# A nanobody on the surface of an HxlR-type protein

The surface covered by this nanobody ran across short helices, a pair of strands and the loop between those strands. It offered exposed aromatic rings and prolines, bordered by lysines and arginines. It belonged to an HTH hxlR-type domain-containing protein from Lactobacillaceae.

Target sequence: MIENKKALSETNVITALSTLKGKWIIPILIQICAGNIHFGTLLRSVPNINPRSLAHSLKFLENEGVLQKEDCHTIPPKFAYHLTPKGNALKPILHALDDWTNDYH

Starting nanobody: EVQLVESGGGLVQPGGSLRLSCAASGRTSGIVRMGWFRQAPGQEREFVALIILSDGPTDYSDSAKGRFTISRDNAKNTVYLQMNSLKPEDTGVYFCAAYDDGGEEPDYWGQGTQVTVSS

Modelled complex:
């Protein structure tokens, strides 16, 4: 496969890594991709996370434009967290990081 | 505004049981999670248990696991903490807490109910 070459922006790459560096960010994104999109199911599915850390990380991802929150209009209230287009664009990036680790570990 | 009222505290011998209740009133339709914290004299308030009201998942501190059970009755806007196998270390004021959407920390607190475990 012929790879198109574009000059790397140091600033852009560092910015992307700072979005992903939080202890819980990648684990949460993996579980969202697997269909665990509610606070309660995320709490159960992300190993060792506590509710305060989950709330903080979800708010961070929402503020970064990676997730958006949907009100399910229930009583008591329930919210679903969905990947935005920006968030969906992270999927092939995460797969590439996984492949790289597997290939050269 | 949300008001939380705890009840069920008291004096109990080690090995005994207590059931705490917390009734929520006011504008409760925005509350997504409720839980319990406790504070011993001279100590920081510490997490005990939490429940997600919509679908029921729970979380417990290490000291509560296996001995305490949180439950909910959404029709009554009430959560309960069943405390079994109580130890002197469980002595303290137990506070009910409630969370609005997205809250990292509780948005509402009750007045607290005293639990004393003493031989």

All structures and outcomes here were model predictions, and experiments might show different binding effects. Numbering is sequential along each chain, without an antibody numbering scheme. Every mutation was made in the binder, and each mutant was compared with the parent sequence, meaning the best design up to that point.

## The strands, their loop and the neighboring helices

Asp101Ala altered a CDR3 residue that formed a salt bridge with target Lys69 and lay against target Phe79. It was predicted to be severely damaging. The mutant could not be placed reliably on the target. Alanine has neither the charge nor the reach of aspartate, so the salt bridge may have helped anchor this loop.

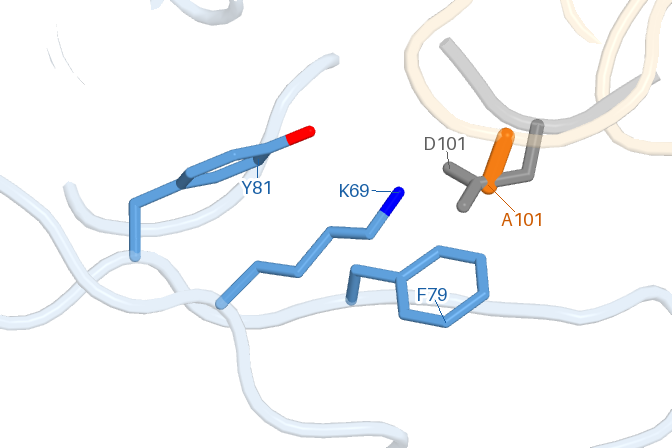
Asp101Ala near target Lys69, Phe79 and Tyr81, with the old side chain gray, the new one orange and target residues blue, as in all close-ups. Each close-up shows one of several predicted models, with close polar atoms joined by dashes; a bond that most other predictions lack is treated as absent in the text.

Ser29Arg/Gly30Ile changed adjacent CDR1 residues that only grazed target Pro77. The pair was predicted to be advantageous and became the parent sequence. Arg29 now rested on target Ile75, while Ile30 stayed at the fringe of Pro77. Extra nonpolar contact or a less flexible loop could have helped, but the two contributions could not be separated.

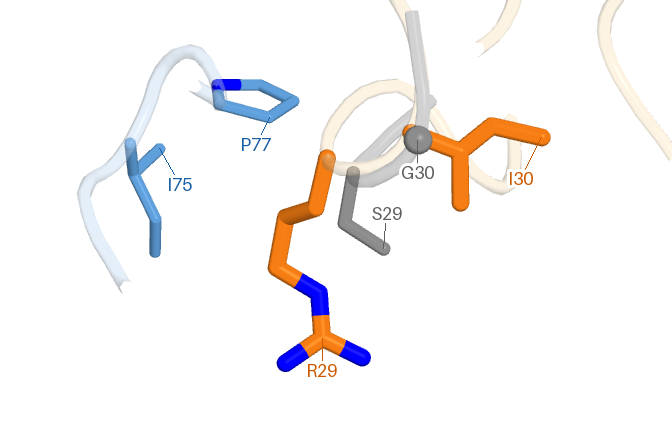
Ser29Arg/Gly30Ile beside target Ile75 and Pro77.

Pro57Ile/Glu104Asp combined a CDR2 site touching target Gly40 and Arg44 with a CDR3 site that contacted target Ala55 and hydrogen-bonded to target His56. The prediction was that both together were tolerated, with no gain, so the parent sequence stayed. Ile57 added target Thr41 to the proline's contacts. The shorter Asp104 touched target Arg52 and His56 without the hydrogen bond, and binder Asp101 left target Phe79. Gains and losses may have cancelled.

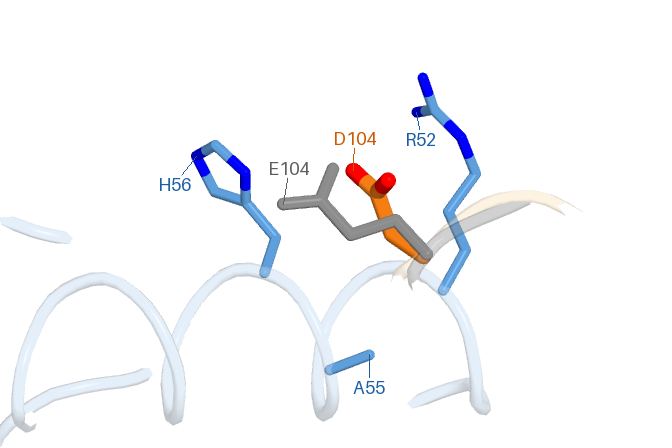
Glu104Asp with target Arg52, Ala55 and His56.

Leu53Tyr/Asp101Leu replaced a CDR2 leucine lying on target Pro76 and the aspartate paired with target Lys69. This combination was predicted to be highly damaging, and no dependable binding arrangement emerged. Leucine resembles aspartate in shape but cannot form a salt bridge, which fitted the alanine result, although the bulkier Tyr53 might also have contributed.

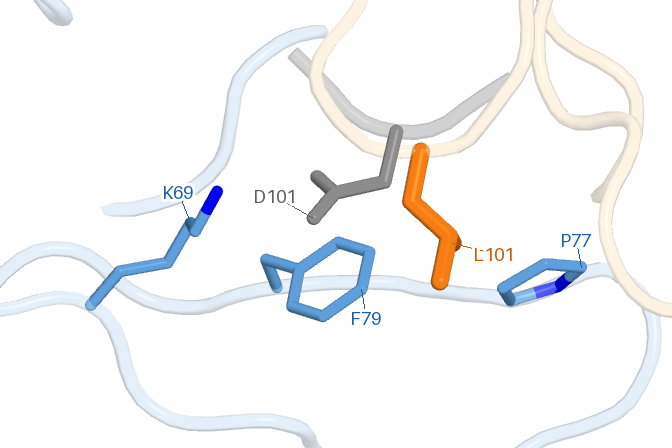
Asp101Leu overlaid on the parent's pose, with target Lys69, Pro77 and Phe79.

In Asp59Phe/Asp101Met, the same salt-bridging aspartate was changed along with a CDR2 aspartate that contacted target Pro51. A strongly damaging effect was predicted, and the binder's position became uncertain. Methionine's length and flexibility could not supply a negative charge, a plausible cause, but the effect of Phe59 remained entangled with it.

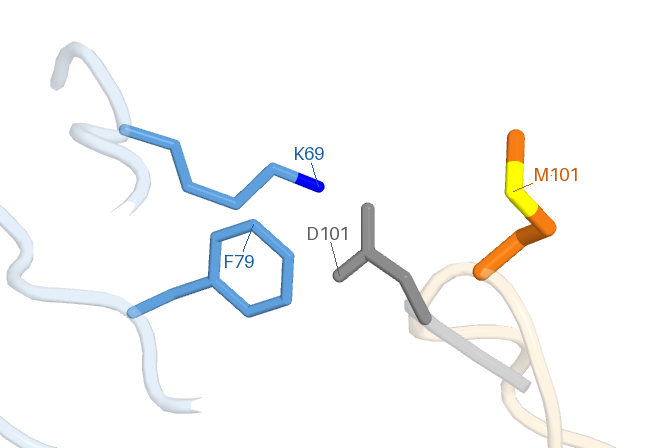
Asp101Met superimposed on the parent's pose, near target Lys69 and Phe79.

Ile31Tyr/Asp59Leu exchanged a CDR1 residue that skimmed target Pro76 and Pro77, together with the aspartate on target Pro51. It was predicted to be very damaging, leaving no trustworthy model of the complex. Both mutants with a hydrophobic residue at binder position 59 had now fared badly. That hinted at a preference for a small polar side chain, though each carried a second mutation.

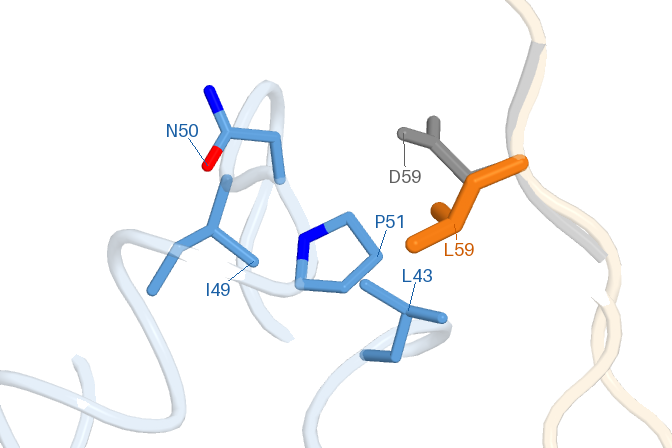
Asp59Leu laid onto the parent's pose, with target Leu43, Ile49, Asn50 and Pro51.

## Around target Phe39 and Gly40

Asp55Glu lengthened a CDR2 side chain that had only brushed target Gly40, Thr41 and Lys78. The extension was predicted to be advantageous and was carried forward. Glu55 hydrogen-bonded to the backbone of target Gly40 and Thr41 and sat against Gly40 and Lys78. Binder Ser54 gained contact with target Pro76 and a hydrogen bond to the Pro77 backbone, while binder Glu104 formed a salt bridge with target Lys59. Backbone NH groups at the start of a helix suit a carboxylate, and the extra methylene probably brought them within reach.

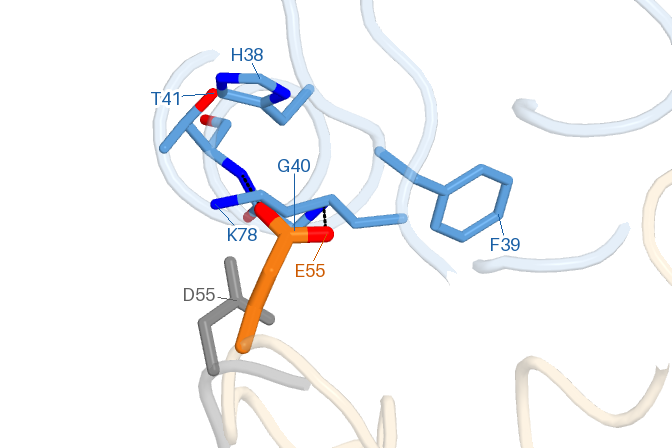
Asp55Glu among target His38, Phe39, Gly40, Thr41 and Lys78.

Val32Ile added a carbon to a CDR1 residue resting on target Pro77. This was predicted to be damaging. Ile32 reached target Phe79 as well, but binder Asp101 lost both that ring and its salt bridge to target Lys69. Binder Glu104 also switched its salt bridge from target Lys59 to Arg52. The larger side chain seemed to have won its contact by crowding CDR3.

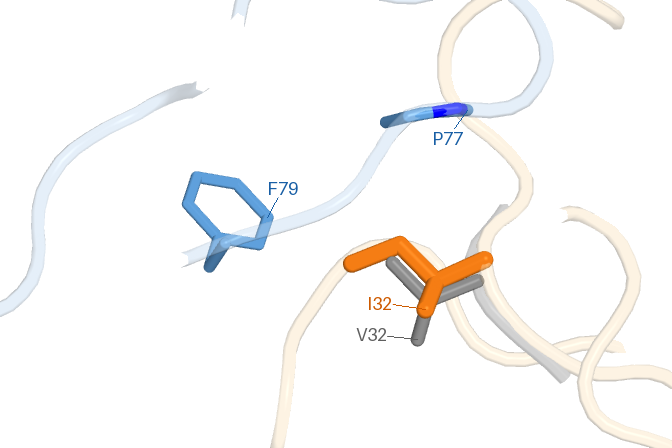
Val32Ile next to target Pro77 and Phe79.

Ile30Leu/Glu55Asp swapped the isoleucine at the edge of target Pro77 for its isomer and shortened the glutamate bonded to the target Gly40 and Thr41 backbone. The predicted effect was severely damaging. Leu30 remained peripheral, and Asp55 no longer made the hydrogen bonds. Binder Ser54 lost its bond to target Pro77, and binder Glu104 its bridge to target Lys59. This largely undid the contacts gained with glutamate, although Leu30 could have shared the responsibility.

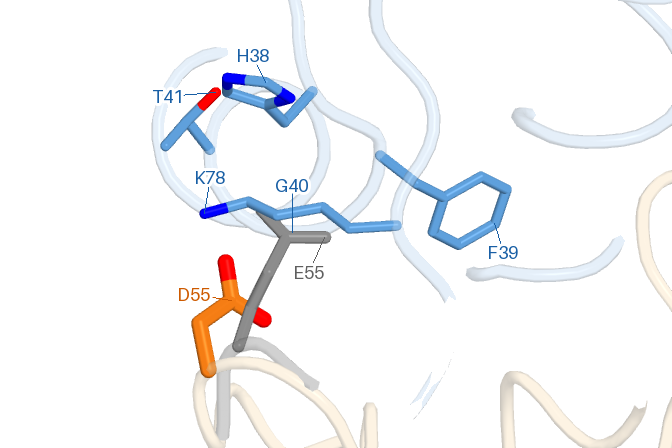
Glu55Asp with target His38, Phe39, Gly40, Thr41 and Lys78.

Arg33Phe/Gly102Glu changed a CDR1 arginine lying against target Phe39 and a CDR3 glycine that scarcely reached target Lys59. Predicted to be advantageous, this mutant became the new parent sequence. Phe33 kept the contact with Phe39, while Glu102 lay against target Phe39 and Phe79 and hydrogen-bonded to target Tyr81. Binder Glu104 traded target Lys59 for contact with Arg52, binder Asp101 left target Phe79, and framework Asn74 left target Pro76. Fuller coverage of the aromatic patch may have outweighed those losses, as might a more negative charge facing a basic surface. Neither mutation was tested alone.

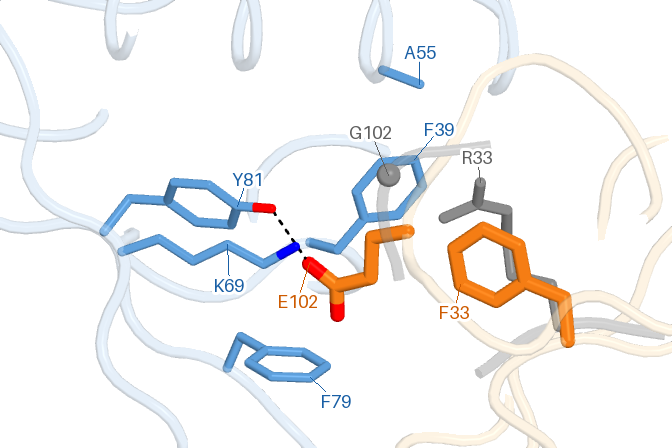
Arg33Phe/Gly102Glu with target Phe39, Ala55, Lys69, Phe79 and Tyr81.

## The prolines and helix facing CDR1 and CDR2

Leu50Gln/Ser54Thr altered CDR2 residues in contact with target Pro51 and Pro76, respectively. The mutations were predicted to be heavily damaging, and no convincing complex was obtained. Glutamine put a polar group where leucine had covered a proline ring, and threonine added a branch in a possibly tight turn. Either could have been responsible.

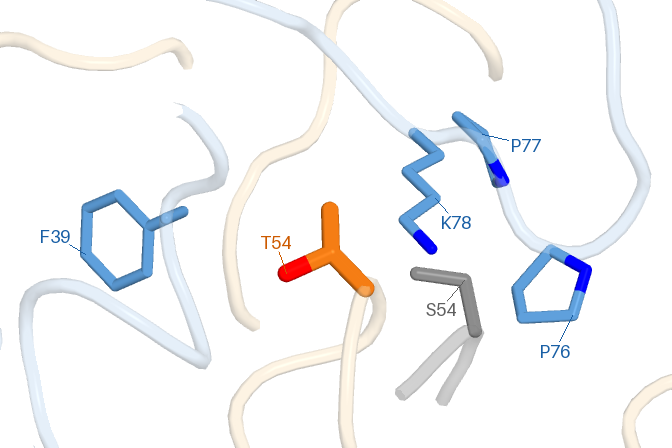
Ser54Thr near target Phe39, Pro76, Pro77 and Lys78.

Pro57Tyr put an aromatic ring in place of the proline touching target Gly40 and Arg44. It was predicted to be strongly damaging. Tyr57 retained both contacts and binder Glu102 gained one with target Tyr81, but binder Glu55 lost its close fit against target Gly40 and its hydrogen bond to Thr41. Since isoleucine had been tolerated here in a double mutant, the ring's bulk seemed a likelier cause than the loss of proline.

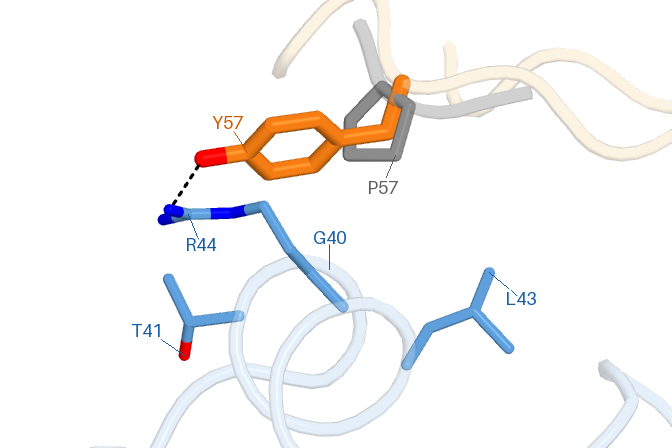
Pro57Tyr beside target Gly40, Thr41, Leu43 and Arg44.

Ser54Trp greatly enlarged the serine next to target Pro76. On its own, it was predicted to be severely damaging, and the binder had no well-defined placement. Together with the threonine-containing mutant, this suggested little spare room against the target's loop.

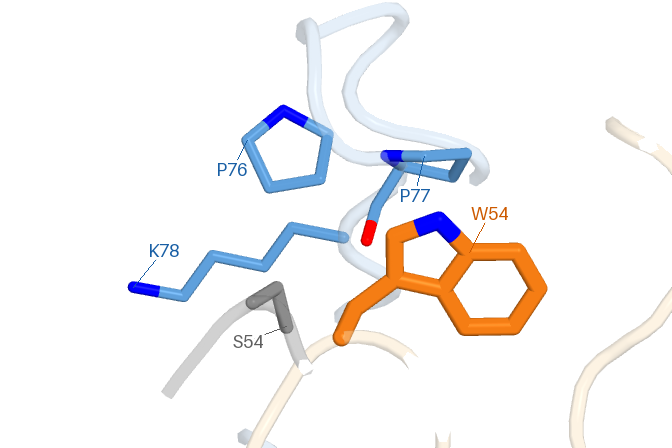
Ser54Trp with target Pro76, Pro77 and Lys78.

Ile31Met changed the residue at the margin of target Pro76 and Pro77. The substitution was predicted to be tolerated, with no real difference, and was not kept. Met31 was just as peripheral, so a flexible side chain of similar size probably had little to gain or disturb.

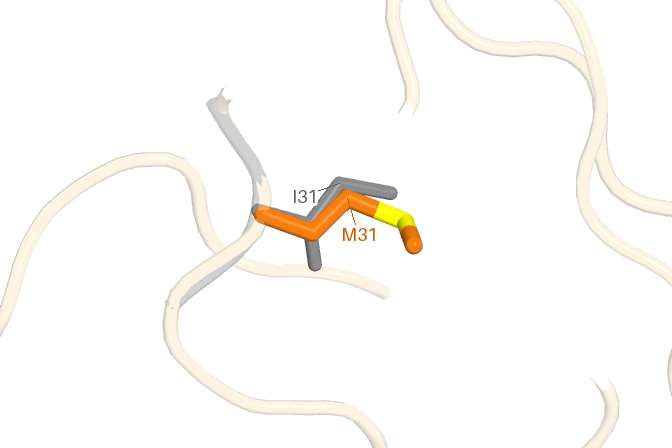
Ile31Met, with no target residue close enough to be drawn.

Glu55Asp, now alone and in the parent sequence containing Phe33 and Glu102, shortened the side chain bonded to the target Gly40 and Thr41 backbone. This time it was predicted to be tolerated, though Glu55 was retained. Asp55 lost the hydrogen bonds and only grazed target Gly40 and Lys78. Those bonds thus appeared dispensable in this background, perhaps because the aromatic patch was better covered. The earlier result with Ile30Leu could have reflected either the leucine or the older background.

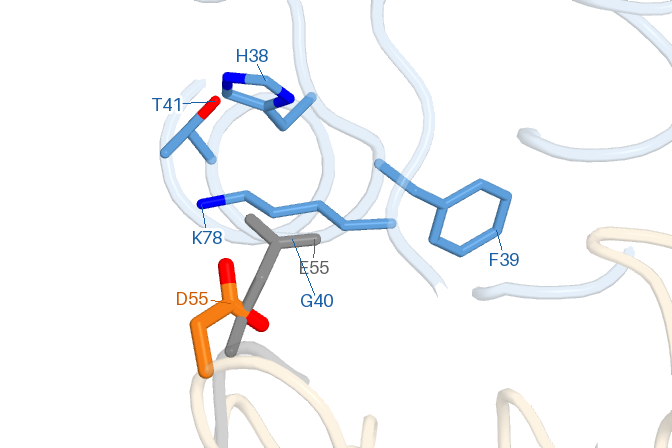
Glu55Asp alone, among target His38, Phe39, Gly40, Thr41 and Lys78.

Phe33Tyr added a hydroxyl to the ring lying against target Phe39. Small as it was, the change was predicted to be highly damaging. Tyr33 still touched Phe39, so the contacts did not explain the result. The hydroxyl may have lacked room or a hydrogen-bonding partner.

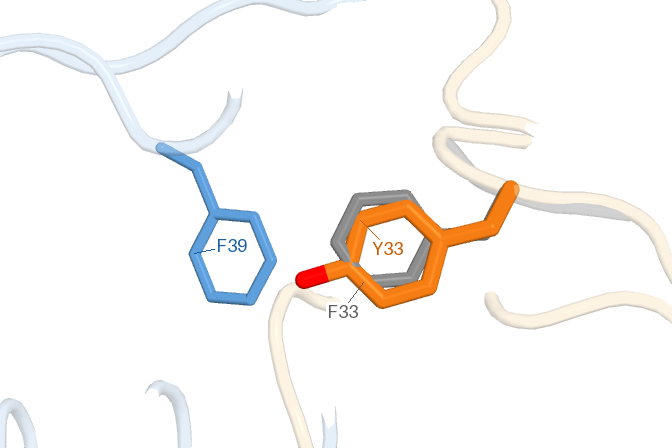
Phe33Tyr beside target Phe39.

Glu55His replaced the carboxylate at the target Gly40 and Thr41 backbone with an imidazole. The outcome was predicted to be damaging. His55 lost the glutamate's contacts and merely brushed target Arg44, while binder Ser54 came away from target Pro76. Because aspartate had been tolerated without the hydrogen bonds, the missing negative charge or the ring's shape was the likelier cause.

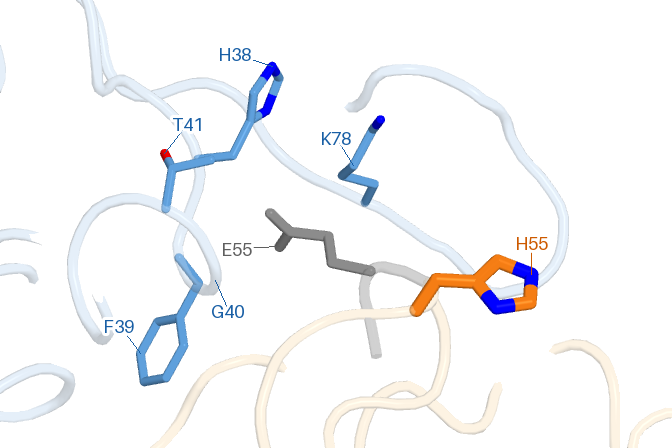
Glu55His with target His38, Phe39, Gly40, Thr41 and Lys78.

Arg29Pro changed the CDR1 residue resting on target Ile75. It was predicted to be tolerated, leaving the parent sequence in place. Pro29 kept the contact, which suggested that some nonpolar surface sufficed here and that the positive charge mattered little.

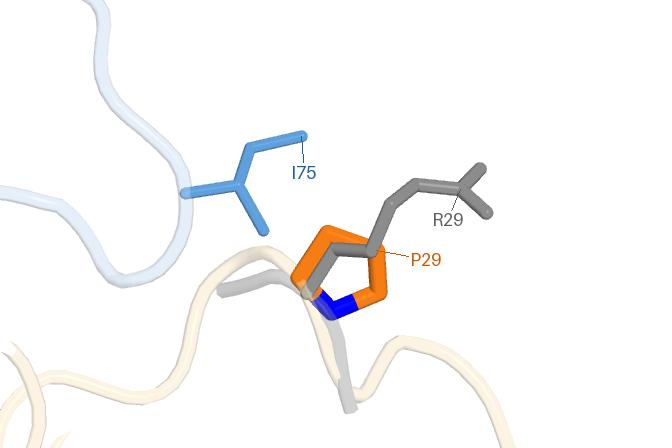
Arg29Pro next to target Ile75.

Glu55Leu put a hydrophobic side chain in place of the glutamate that bonded to the target Gly40 and Thr41 backbone and touched Lys78. A severely damaging effect was predicted. Leu55 hardly reached Gly40, and the binder shifted. Its Leu53 left target Pro76, and its Pro57 moved from target Gly40 and Arg44 to Leu43. Binder Phe47 and Ile52 picked up target Arg52 and Pro51, respectively. A nonpolar group probably suited this polar, positively charged site poorly.

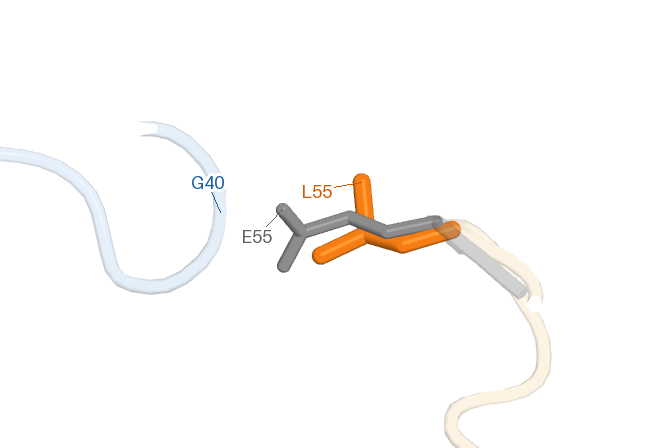
Glu55Leu near target Gly40, with the parent binder laid onto the mutant's pose.

## The whole interface

The best design carried Ser29Arg/Gly30Ile/Arg33Phe/Asp55Glu/Gly102Glu. It was predicted to be greatly advantageous relative to the starting nanobody, and its interface was modelled with confidence.

Final nanobody: EVQLVESGGGLVQPGGSLRLSCAASGRTRIIVFMGWFRQAPGQEREFVALIILSEGPTDYSDSAKGRFTISRDNAKNTVYLQMNSLKPEDTGVYFCAAYDDEGEEPDYWGQGTQVTVSS

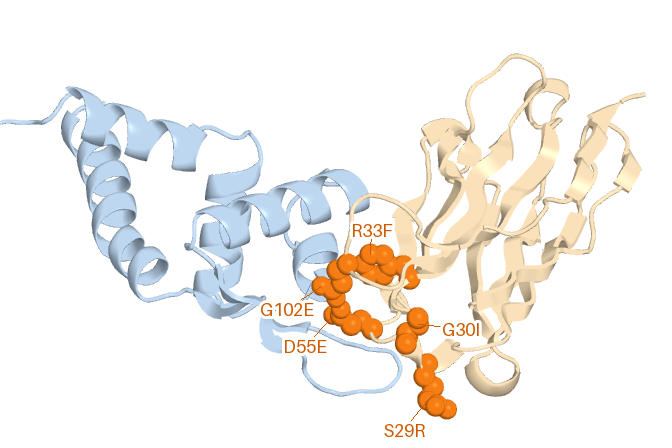
The final complex, with the target pale blue, the binder pale orange and side chains that differ from the start as orange spheres.

The predictions favored acidic side chains around a closely fitted nonpolar center. Binder Asp101 paired with target Lys69, and every mutant replacing it with an uncharged residue fared badly. Binder Glu104 and Glu105 met target Arg52, with Glu104 also bonding to His56. Binder position 55 favored a carboxylate near target Gly40 and Thr41: glutamate reached the backbone, and aspartate sufficed in the final background.

In the center, the favored pairing was binder Phe33 against target Phe39, with binder Glu102 spanning target Phe39, Phe79 and Tyr81. Binder Val32, Leu53 and a small Ser54 fitted the target's Pro76–Pro77 loop, while binder Leu50 and Asp59 flanked target Pro51, though these last two were changed only in double mutants. Binder positions 29 and 31 allowed some variation.

The predictions argued against removing the negative charge at binder positions 55 and 101, adding a hydroxyl to Phe33, enlarging Val32 or Ser54, or placing a bulky ring at position 57.